The target is a bacterial J domain-containing protein, possibly one domain of a larger chain. Its site is a largely helical surface rich in arginine and lysine, with loops on either side.

Target sequence: MRTFDEISAARRVLDLPVTATMREIKSQYRRLLAKWHPDRCSGADQQECAARTREIIAAYKVISRYCSEYEYSFAEDVAQRHLTPEEWWLRRFGNAPMWRDDNGTEE

Starting antibody Fv: VH: EVQLVESGGGLVQPDGSLRLSCAVSGYSITGGYAWNWIRQAPGKGLEWVASVYFDGDTSYNPSVKGRITISRDDSKNTFYLQMNSLRAEDTAVYYCARYDLTLSPSPFDVWGQGTLVTVSS VL: DIQLTQSPSSLSASVGDRVTITCRASQSLSSLFSGSVNWYQQKPGKAPKLLIYAASILQSGVPSRFSGSGSGTDFTLTISSLQPEDFATYYCQQDYLDRITFGQGTKVEIK

Modelled complex:
Amino acid sequence: MRTFDEISAARRVLDLPVTATMREIKSQYRRLLAKWHPDRCSGADQQECAARTREIIAAYKVISRYCSEYEYSFAEDVAQRHLTPEEWWLRRFGNAPMWRDDNGTEE
Amino acid sequence: EVQLVESGGGLVQPDGSLRLSCAVSGYSITGGYAWNWIRQAPGKGLEWVASVYFDGDTSYNPSVKGRITISRDDSKNTFYLQMNSLRAEDTAVYYCARYDLTLSPSPFDVWGQGTLVTVSS
Amino acid sequence: DIQLTQSPSSLSASVGDRVTITCRASQSLSSLFSGSVNWYQQKPGKAPKLLIYAASILQSGVPSRFSGSGSGTDFTLTISSLQPEDFATYYCQQDYLDRITFGQGTKVEIK
Repeated sequence: MRTFDEISAARRVLDLPVTATMREIKSQYRRLLAKWHPDRCSGADQQECAARTREIIAAYKVISRYCSEYEYSFAEDVAQRHLTPEEWWLRRFGNAPMWRDDNGTEE
Repeated sequence: EVQLVESGGGLVQPDGSLRLSCAVSGYSITGGYAWNWIRQAPGKGLEWVASVYFDGDTSYNPSVKGRITISRDDSKNTFYLQMNSLRAEDTAVYYCARYDLTLSPSPFDVWGQGTLVTVSS
Repeated sequence: DIQLTQSPSSLSASVGDRVTITCRASQSLSSLFSGSVNWYQQKPGKAPKLLIYAASILQSGVPSRFSGSGSGTDFTLTISSLQPEDFATYYCQQDYLDRITFGQGTKVEIK
């Protein structure tokens, strides 16, 4: 497990906002790799480009692992917090009385 | 200096297949750019079709996904568009173009001359 | 995906006229992963050419009579003194999240 400090540092290396989708993360990663690509570096700056590239790759691994190991909840009470009005109606008044589940404690 | 040359266009039957090629000279297709197909139906505007990136990853216009595949051959410095299940609406001039990822929005800074694909009705 | 709407769809103008073309995005392009638009010129029978990138920066070799401006949802391309060689169709383009879209084009005809 990575600490919050490691995740936050990786986010800053990738120049990501505090919230981003995986598409946004991948797009930013690719653009940074293009920026520091060896073919765009003059001979004098080859060491810096290599160092930046390694830093970007390492940060992406941290962020990707965080995202892939994130535990999503599919528990009924969490799902009910996001129900549309129609979904609430069906759950409460459909083929079975669902109203008791609506009184559960949210943690 | 950097040049892109399309080939492989022609007349095809509906539901047929065709493979377009874009030969790149003056720059490596594994250098930090992306490589694209953009098409233009007769009398119509430009439509992005597909991208292949310097790292080998790809992206597609949703309207063509599942029927069209972009690929590359690094040893020939060439990328391709494989088109299957062709329809009349695929009739167009197909351009290849280089896409500079370091600028935002990324521009298409070098274009080929285009190759015509005609799907008979 | 972001729609780009150009206006007008076509216009006729005389040599020396000032011409303005607009490009409107269906949502603001001022986010982290979008910025502005690029502009292309396409002459009949030819491939498009990059004219302006990042709303306002002229590509090398483009005459100074071309200029661009705008931000957010509204962008313009201006030709300050139309020349006979400017007969062409002009397109704006954006690339938010690598989903590339073009405006429908504006055809400029010289009277």

Numbering runs sequentially along each chain. The site spans target D15 to R40, with the light chain facing mainly the earlier residues and the heavy chain the later ones. All structures and outcomes here are computed predictions, plausible but never measured. Each step modifies the baseline, the best design so far, and its changes are dropped unless it becomes the new baseline.

## Step 1: CDR-H3 and CDR-L3

Heavy-chain T102V with light-chain D98Q is predicted to leave binding about unchanged. Valine keeps threonine's contact with target A34, K35 and R40 but cannot hydrogen-bond to R40. Glutamine trades salt bridges with target R30 and R31 for a hydrogen bond to R30. Heavy-chain Y33 gains a hydrogen bond to R40, perhaps compensating.

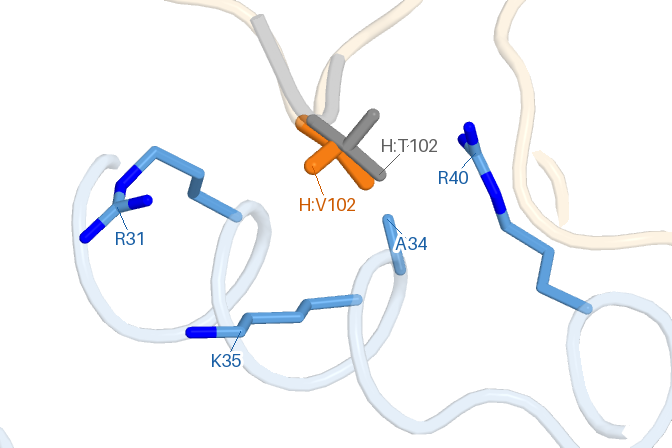
Heavy-chain T102V near target A34, K35 and R40, with the old side chain gray, the new one orange and target residues blue. In every panel, a dashed line is a polar contact in that particular model; the text follows the consensus of the predictions, so the two can differ.

## Step 2: CDR-H2 and CDR-H3

Heavy-chain F54Y/D57E/L101Y is predicted to weaken binding. E57 preserves the salt bridges to target K26 and R30, but Y54 loses contact with R30. Y101 lies against target R31, which loses its bonds to heavy-chain 101 and S106 and light-chain D95. The larger side chains may crowd these arginines.

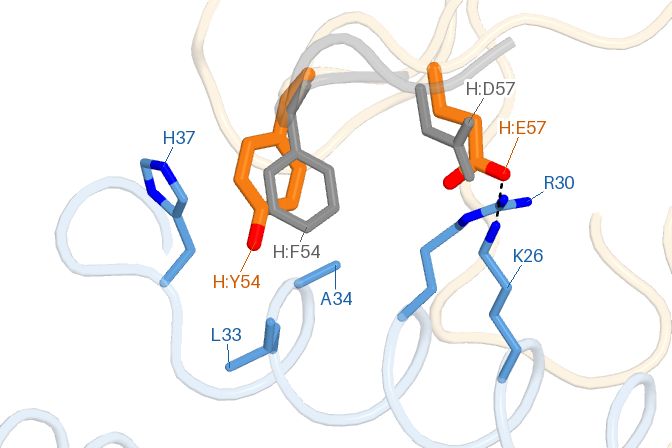
Heavy-chain F54Y/D57E with target K26, R30, L33, A34 and H37.

## Step 3: CDR-H1 and CDR-H3

Heavy-chain G32P/T102V is predicted to strengthen binding and becomes the baseline. Glycine offered only a backbone hydrogen bond to target R40, whereas proline nestles against A34, H37, D39 and R40. Valine stays against A34 and R40. Proline's added surface and rigidity plausibly outweigh the hydrogen bonds lost, including heavy-chain T30's to H37, though it is not tested alone.

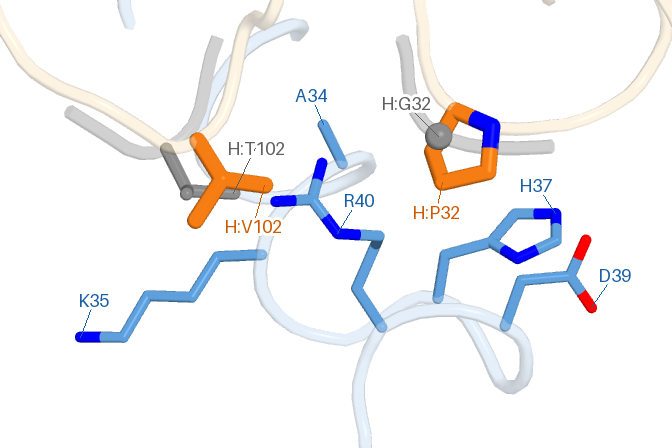
Heavy-chain G32P/T102V with target A34, K35, H37, D39 and R40.

## Step 4: CDR-H2 and CDR-L3

Combining heavy-chain F54D with light-chain D95F/D98L is predicted to weaken binding sharply. The model cannot place this variant reliably, so its contacts are unknown. Aspartate replaces a ring that covered nonpolar target L33 and A34, while greasy side chains replace the acids paired with R30 and R31. Either mismatch could be costly.

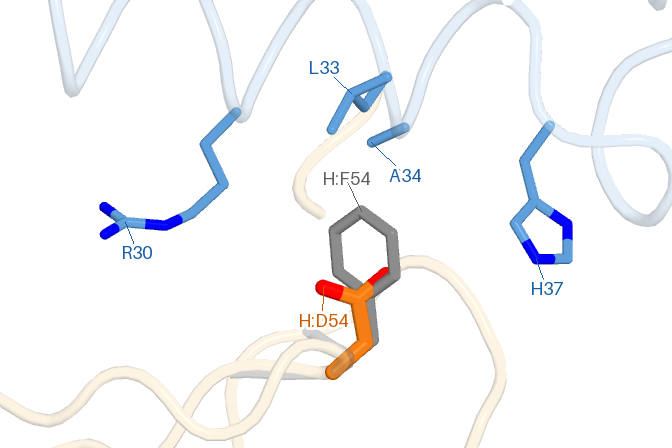
Heavy-chain F54D laid onto the earlier design's pose, with target R30, L33, A34 and H37.

## Step 5: CDR-H1

With heavy-chain G31L/P32I, binding is predicted to weaken greatly, again without a trustworthy pose. G31 only grazed target D39, while P32 fitted against A34, H37, D39 and R40. Glycine and proline both shape backbones in unusual ways, so bulky replacements may distort the loop.

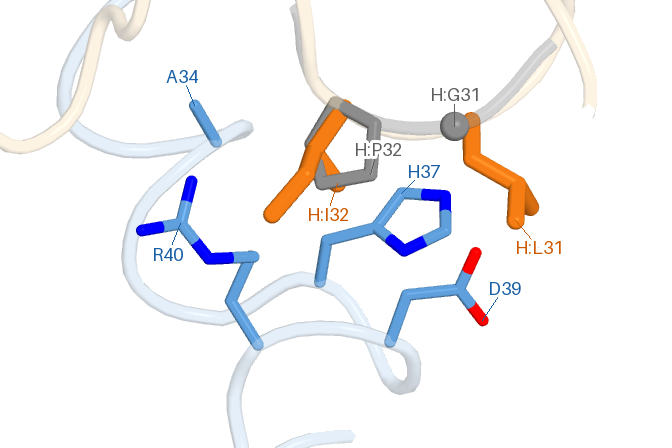
Heavy-chain G31L/P32I laid onto the earlier design's pose, with target A34, H37, D39 and R40.

## Step 6: CDR-H3 and CDR-L1

Heavy-chain S106G with light-chain L32F is predicted to strengthen binding, giving a new baseline. Leucine touched target L16; phenylalanine instead rests on D15 and P17, and neighboring light-chain F33 reaches A20. Meanwhile, target R31 loses its bonds to heavy-chain S106 and L101 and light-chain D95 and D98. Better coverage of the target loop may outweigh those polar contacts.

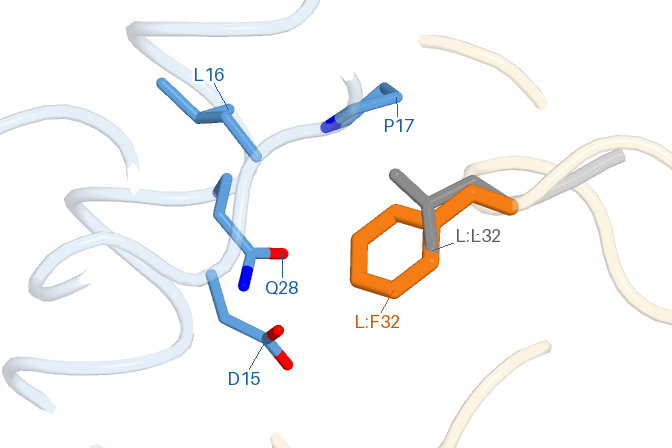
Light-chain L32F with target D15, L16, P17 and Q28.

## Step 7: The heavy-chain loops

Heavy-chain T30N/D57Q/D100Q is predicted to weaken binding substantially. Position 30 remains marginal beside target H37. Q57 gives up the salt bridges to target K26 and R30, and Q100 reduces the salt bridge with R40 to a hydrogen bond. Losing negative charge against so basic a surface is the likely cost.

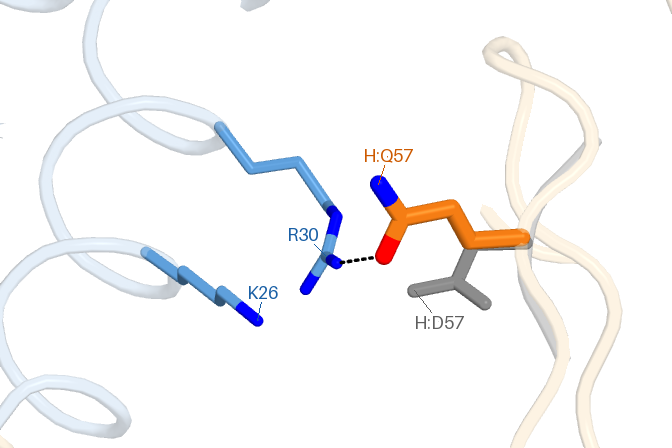
Heavy-chain D57Q with target K26 and R30.

## Step 8: CDR-L1 and CDR-L3

Light-chain F32I/D98Q makes little predicted difference to binding. Isoleucine only brushes target D15, Q28 and R31, giving up the ring's contact with P17. Glutamine replaces the salt bridge to target R30 with a hydrogen bond. Neither the ring nor this charge appears essential.

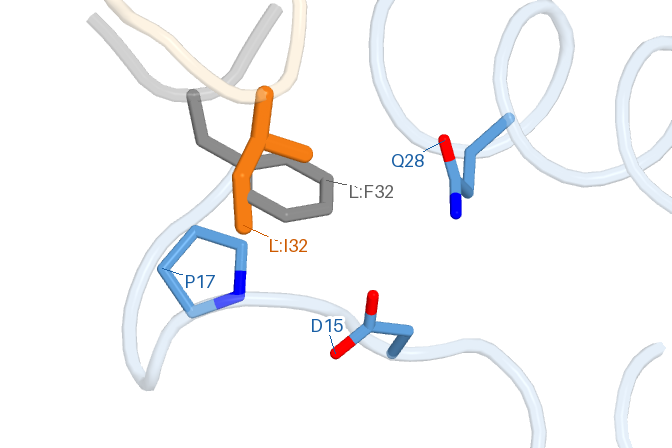
Light-chain F32I with target D15, P17 and Q28.

## Step 9: CDR-H1, CDR-H2 and CDR-L1

Heavy-chain Y33Q/D57W plus light-chain F32S is predicted to weaken binding severely. Q33 scarcely reaches target R40, where tyrosine lay, and S32 retains little contact with P17. Tryptophan leans on target R30 but cannot replace aspartate's salt bridges to K26 and R30. Restored backbone hydrogen bonds to R31 apparently cannot offset these losses.

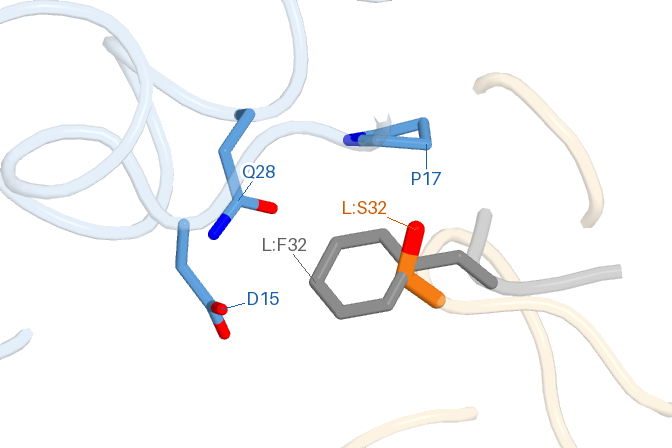
Light-chain F32S with target D15, P17 and Q28.

## Step 10: CDR-H3, CDR-L1 and CDR-L3

Heavy-chain F108L with light-chain F32I/D98Q is predicted to strengthen binding, and all three enter the baseline. I32 now sits against target P17, Q98 hydrogen-bonds to R30 and the S27 backbone, and light-chain Y96 meets E24. Only F108L separates this design from step 8, so it tips the balance. Neither residue at 108 steadily contacts the target, suggesting an indirect effect, perhaps on how the loops sit.

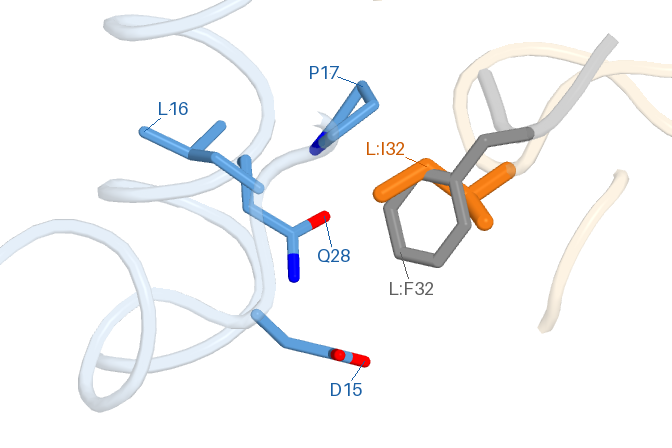
Light-chain F32I with target D15, L16, P17 and Q28.

## Step 11: CDR-H1, CDR-H3 and CDR-L3

Binding is predicted to weaken markedly with heavy-chain P32I/V102T and light-chain L97G. I32 loses target D39 and the backbone hydrogen bond to R40, and T102 loses K35. Glycine removes the side chain that lay along target R23 and E24. Heavy-chain Y33, F54 and D55 also shed contacts, suggesting a generally looser fit.

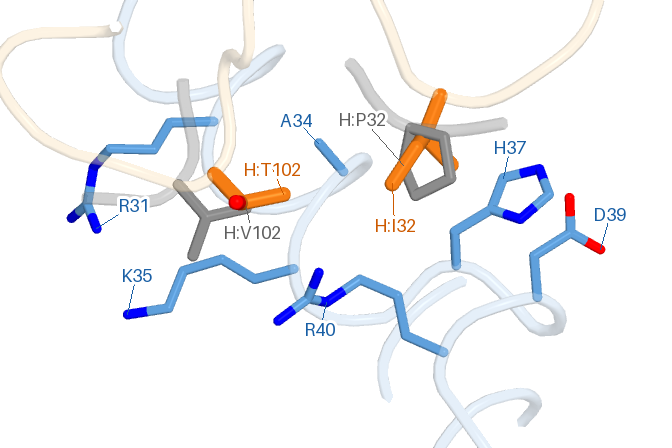
Heavy-chain P32I/V102T with target A34, K35, H37, D39 and R40.

## Step 12: CDR-L1 and CDR-L3

Light-chain I32M/L97Y is predicted to weaken binding. Tyrosine keeps leucine's contacts with target R23 and E24 and adds a hydrogen bond to E24. Methionine, however, touches D15 instead of P17, and light-chain F33 loses A20. Reduced nonpolar contact with the target loop may cost more than the new bond provides.

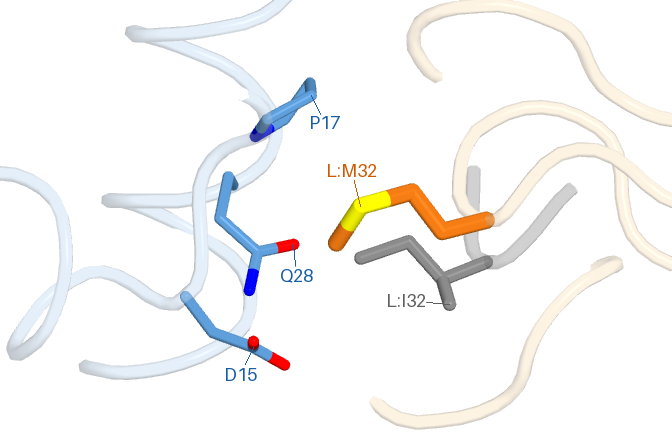
Light-chain I32M with target D15, P17 and Q28, the old binder laid onto the new pose.

## Step 13: CDR-H2 and CDR-L1

Heavy-chain Y53T/F54I with light-chain F33D is predicted to weaken binding drastically, and no dependable pose emerges. Y53 lay against target R30, F54 spanned R30, L33, A34 and H37, and F33 covered L16, P17, A20 and E24. Smaller side chains probably cannot replace these broad rings, and aspartate could also repel E24.

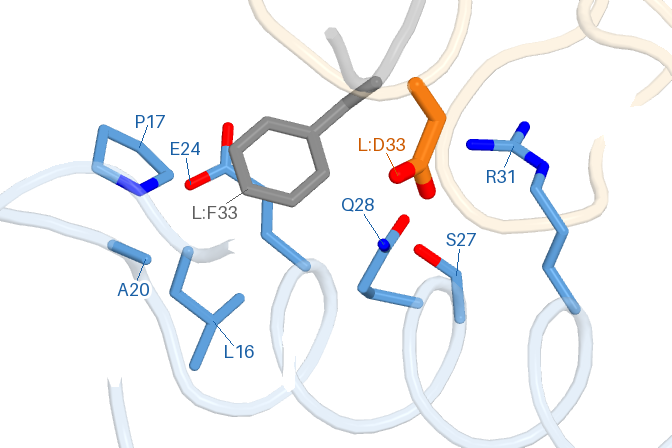
Light-chain F33D laid onto the earlier design's pose, with target L16, P17, A20 and E24.

## Step 14: CDR-H3

For heavy-chain L101D/S104Q, the prediction is weaker binding. Q104 reaches target R31, where serine had no lasting contact. Leucine fitted against target R30 and A34, but aspartate only skims them and forms no salt bridge. Despite the nearby arginines, position 101 seems better served by nonpolar bulk.

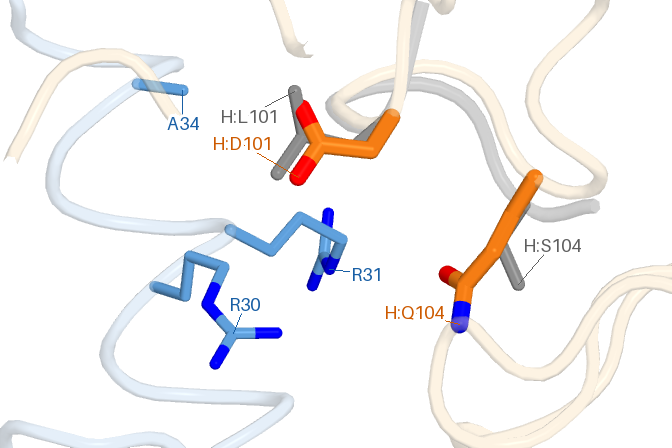
Heavy-chain L101D/S104Q with target R30, R31 and A34.

## Step 15: CDR-H1 and CDR-H2

Heavy-chain P32S/Y53E is predicted to weaken binding. Serine adds a hydrogen bond to target R40 but loses D39. Glutamate gains a salt bridge to target R30, while heavy-chain F54 and light-chain Q98 lose hold of that arginine. The new polar bonds may not repay the disturbed packing.

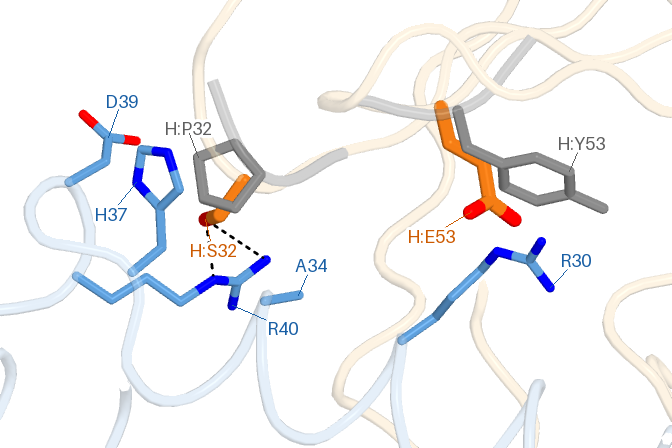
Heavy-chain P32S/Y53E with target R30, A34, H37, D39 and R40.

## Step 16: CDR-L1 and CDR-L3

Light-chain F33R/L97K is also predicted to weaken binding. Arginine bonds to target D15 and Q28, but abandons the ring's patch around P17 and approaches positively charged R31. Lysine keeps leucine's contacts while bringing its charge near target R23. Repulsion and lost nonpolar contact probably both contribute.

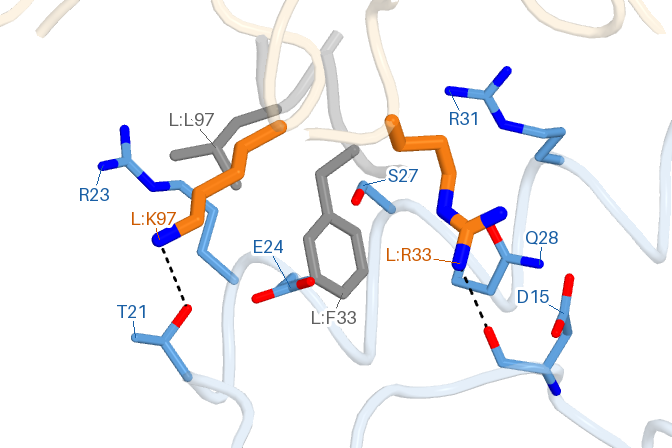
Light-chain F33R/L97K with target D15, R23, E24, Q28 and R31.

## Step 17: CDR-H1 and CDR-L1

Heavy-chain P32K with light-chain F33S is predicted to weaken binding greatly. Lysine loses proline's contact with target A34 and D39 and puts positive charge beside R40. Serine makes no lasting contact where phenylalanine covered L16, P17, A20 and E24. Both ends of the interface appear to suffer.

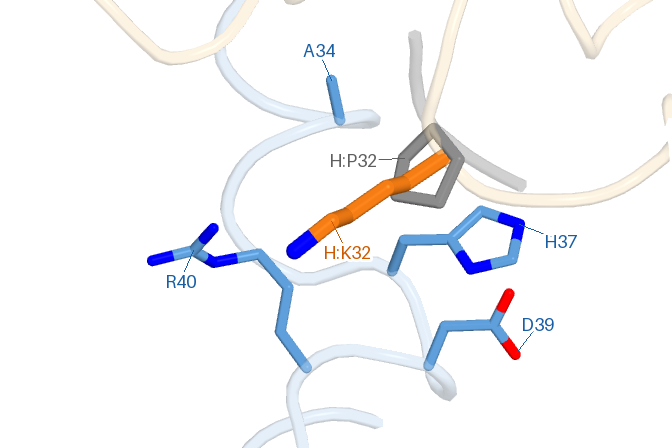
Heavy-chain P32K with target A34, H37, D39 and R40.

## Step 18: CDR-H2 and CDR-H3

Heavy-chain Y53D/V102E is predicted to weaken binding sharply. E102 keeps valine's contacts and adds a salt bridge to target R40, and bonds to R31 return. Yet D53 hardly reaches target R30, heavy-chain F54 loses R30 too, and light-chain I32 leaves P17. As in step 15, extra charge pairing seems a poor substitute for packing around R30.

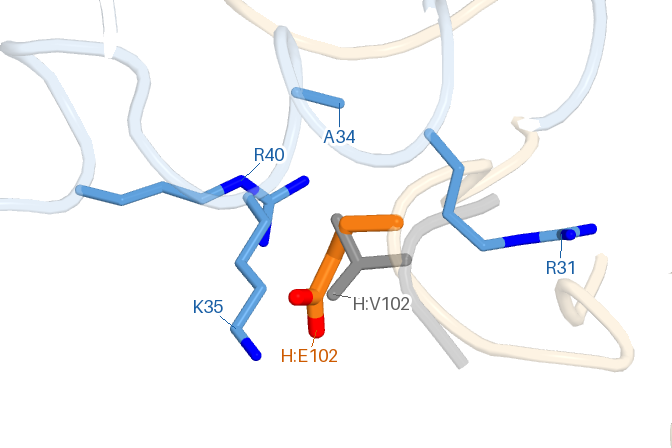
Heavy-chain V102E with target R31, A34, K35 and R40.

## What this target wants

The best design is the step 10 baseline, carrying heavy-chain G32P/T102V/S106G/F108L and light-chain L32I/D98Q. It has a confidently modeled interface and is predicted to bind far more strongly than the start.

Final sequence: VH: EVQLVESGGGLVQPDGSLRLSCAVSGYSITGPYAWNWIRQAPGKGLEWVASVYFDGDTSYNPSVKGRITISRDDSKNTFYLQMNSLRAEDTAVYYCARYDLVLSPGPLDVWGQGTLVTVSS VL: DIQLTQSPSSLSASVGDRVTITCRASQSLSSIFSGSVNWYQQKPGKAPKLLIYAASILQSGVPSRFSGSGSGTDFTLTISSLQPEDFATYYCQQDYLQRITFGQGTKVEIK

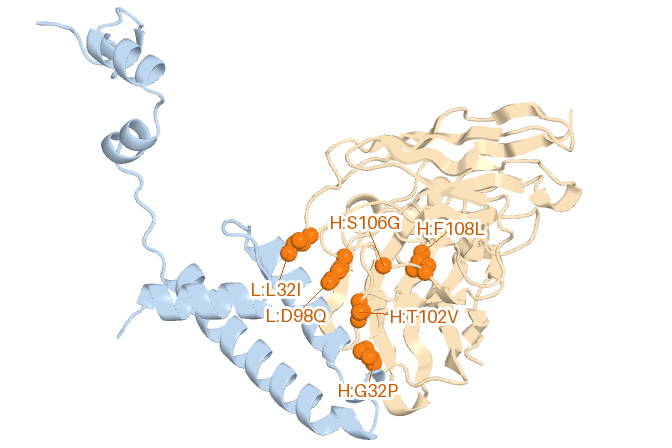
The final complex, with the target pale blue, the binder pale orange and side chains that differ from the start as orange spheres.

Because changes come in groups, most single-position preferences are inferences. On the heavy chain, the predictions favor compact proline at 32 against target A34, H37, D39 and R40, and aromatic Y33, Y53 and F54 against R40, R30 and the L33/A34 patch. Nonpolar L101 and V102 cover target A34, while acidic D55, D57 and D100 pair with K26, R30 and R40. Behind the interface, leucine is favored over phenylalanine at 108.

On the light chain, they favor hydrophobic I32 and F33 over the target's P17 loop, Y96 beside E24, and leucine at 97 along R23 and E24. Neutral glutamine suffices at 98, hydrogen-bonding to S27 and R30.

The predictions argue against adding positive charge near target R23, R31 or R40, stripping the heavy-chain acids, or enlarging heavy-chain 31 and 32. Bonds to R31 appear expendable. Although the site is basic, the predictions favor keeping its aromatic and nonpolar partners over trading them for more salt bridges.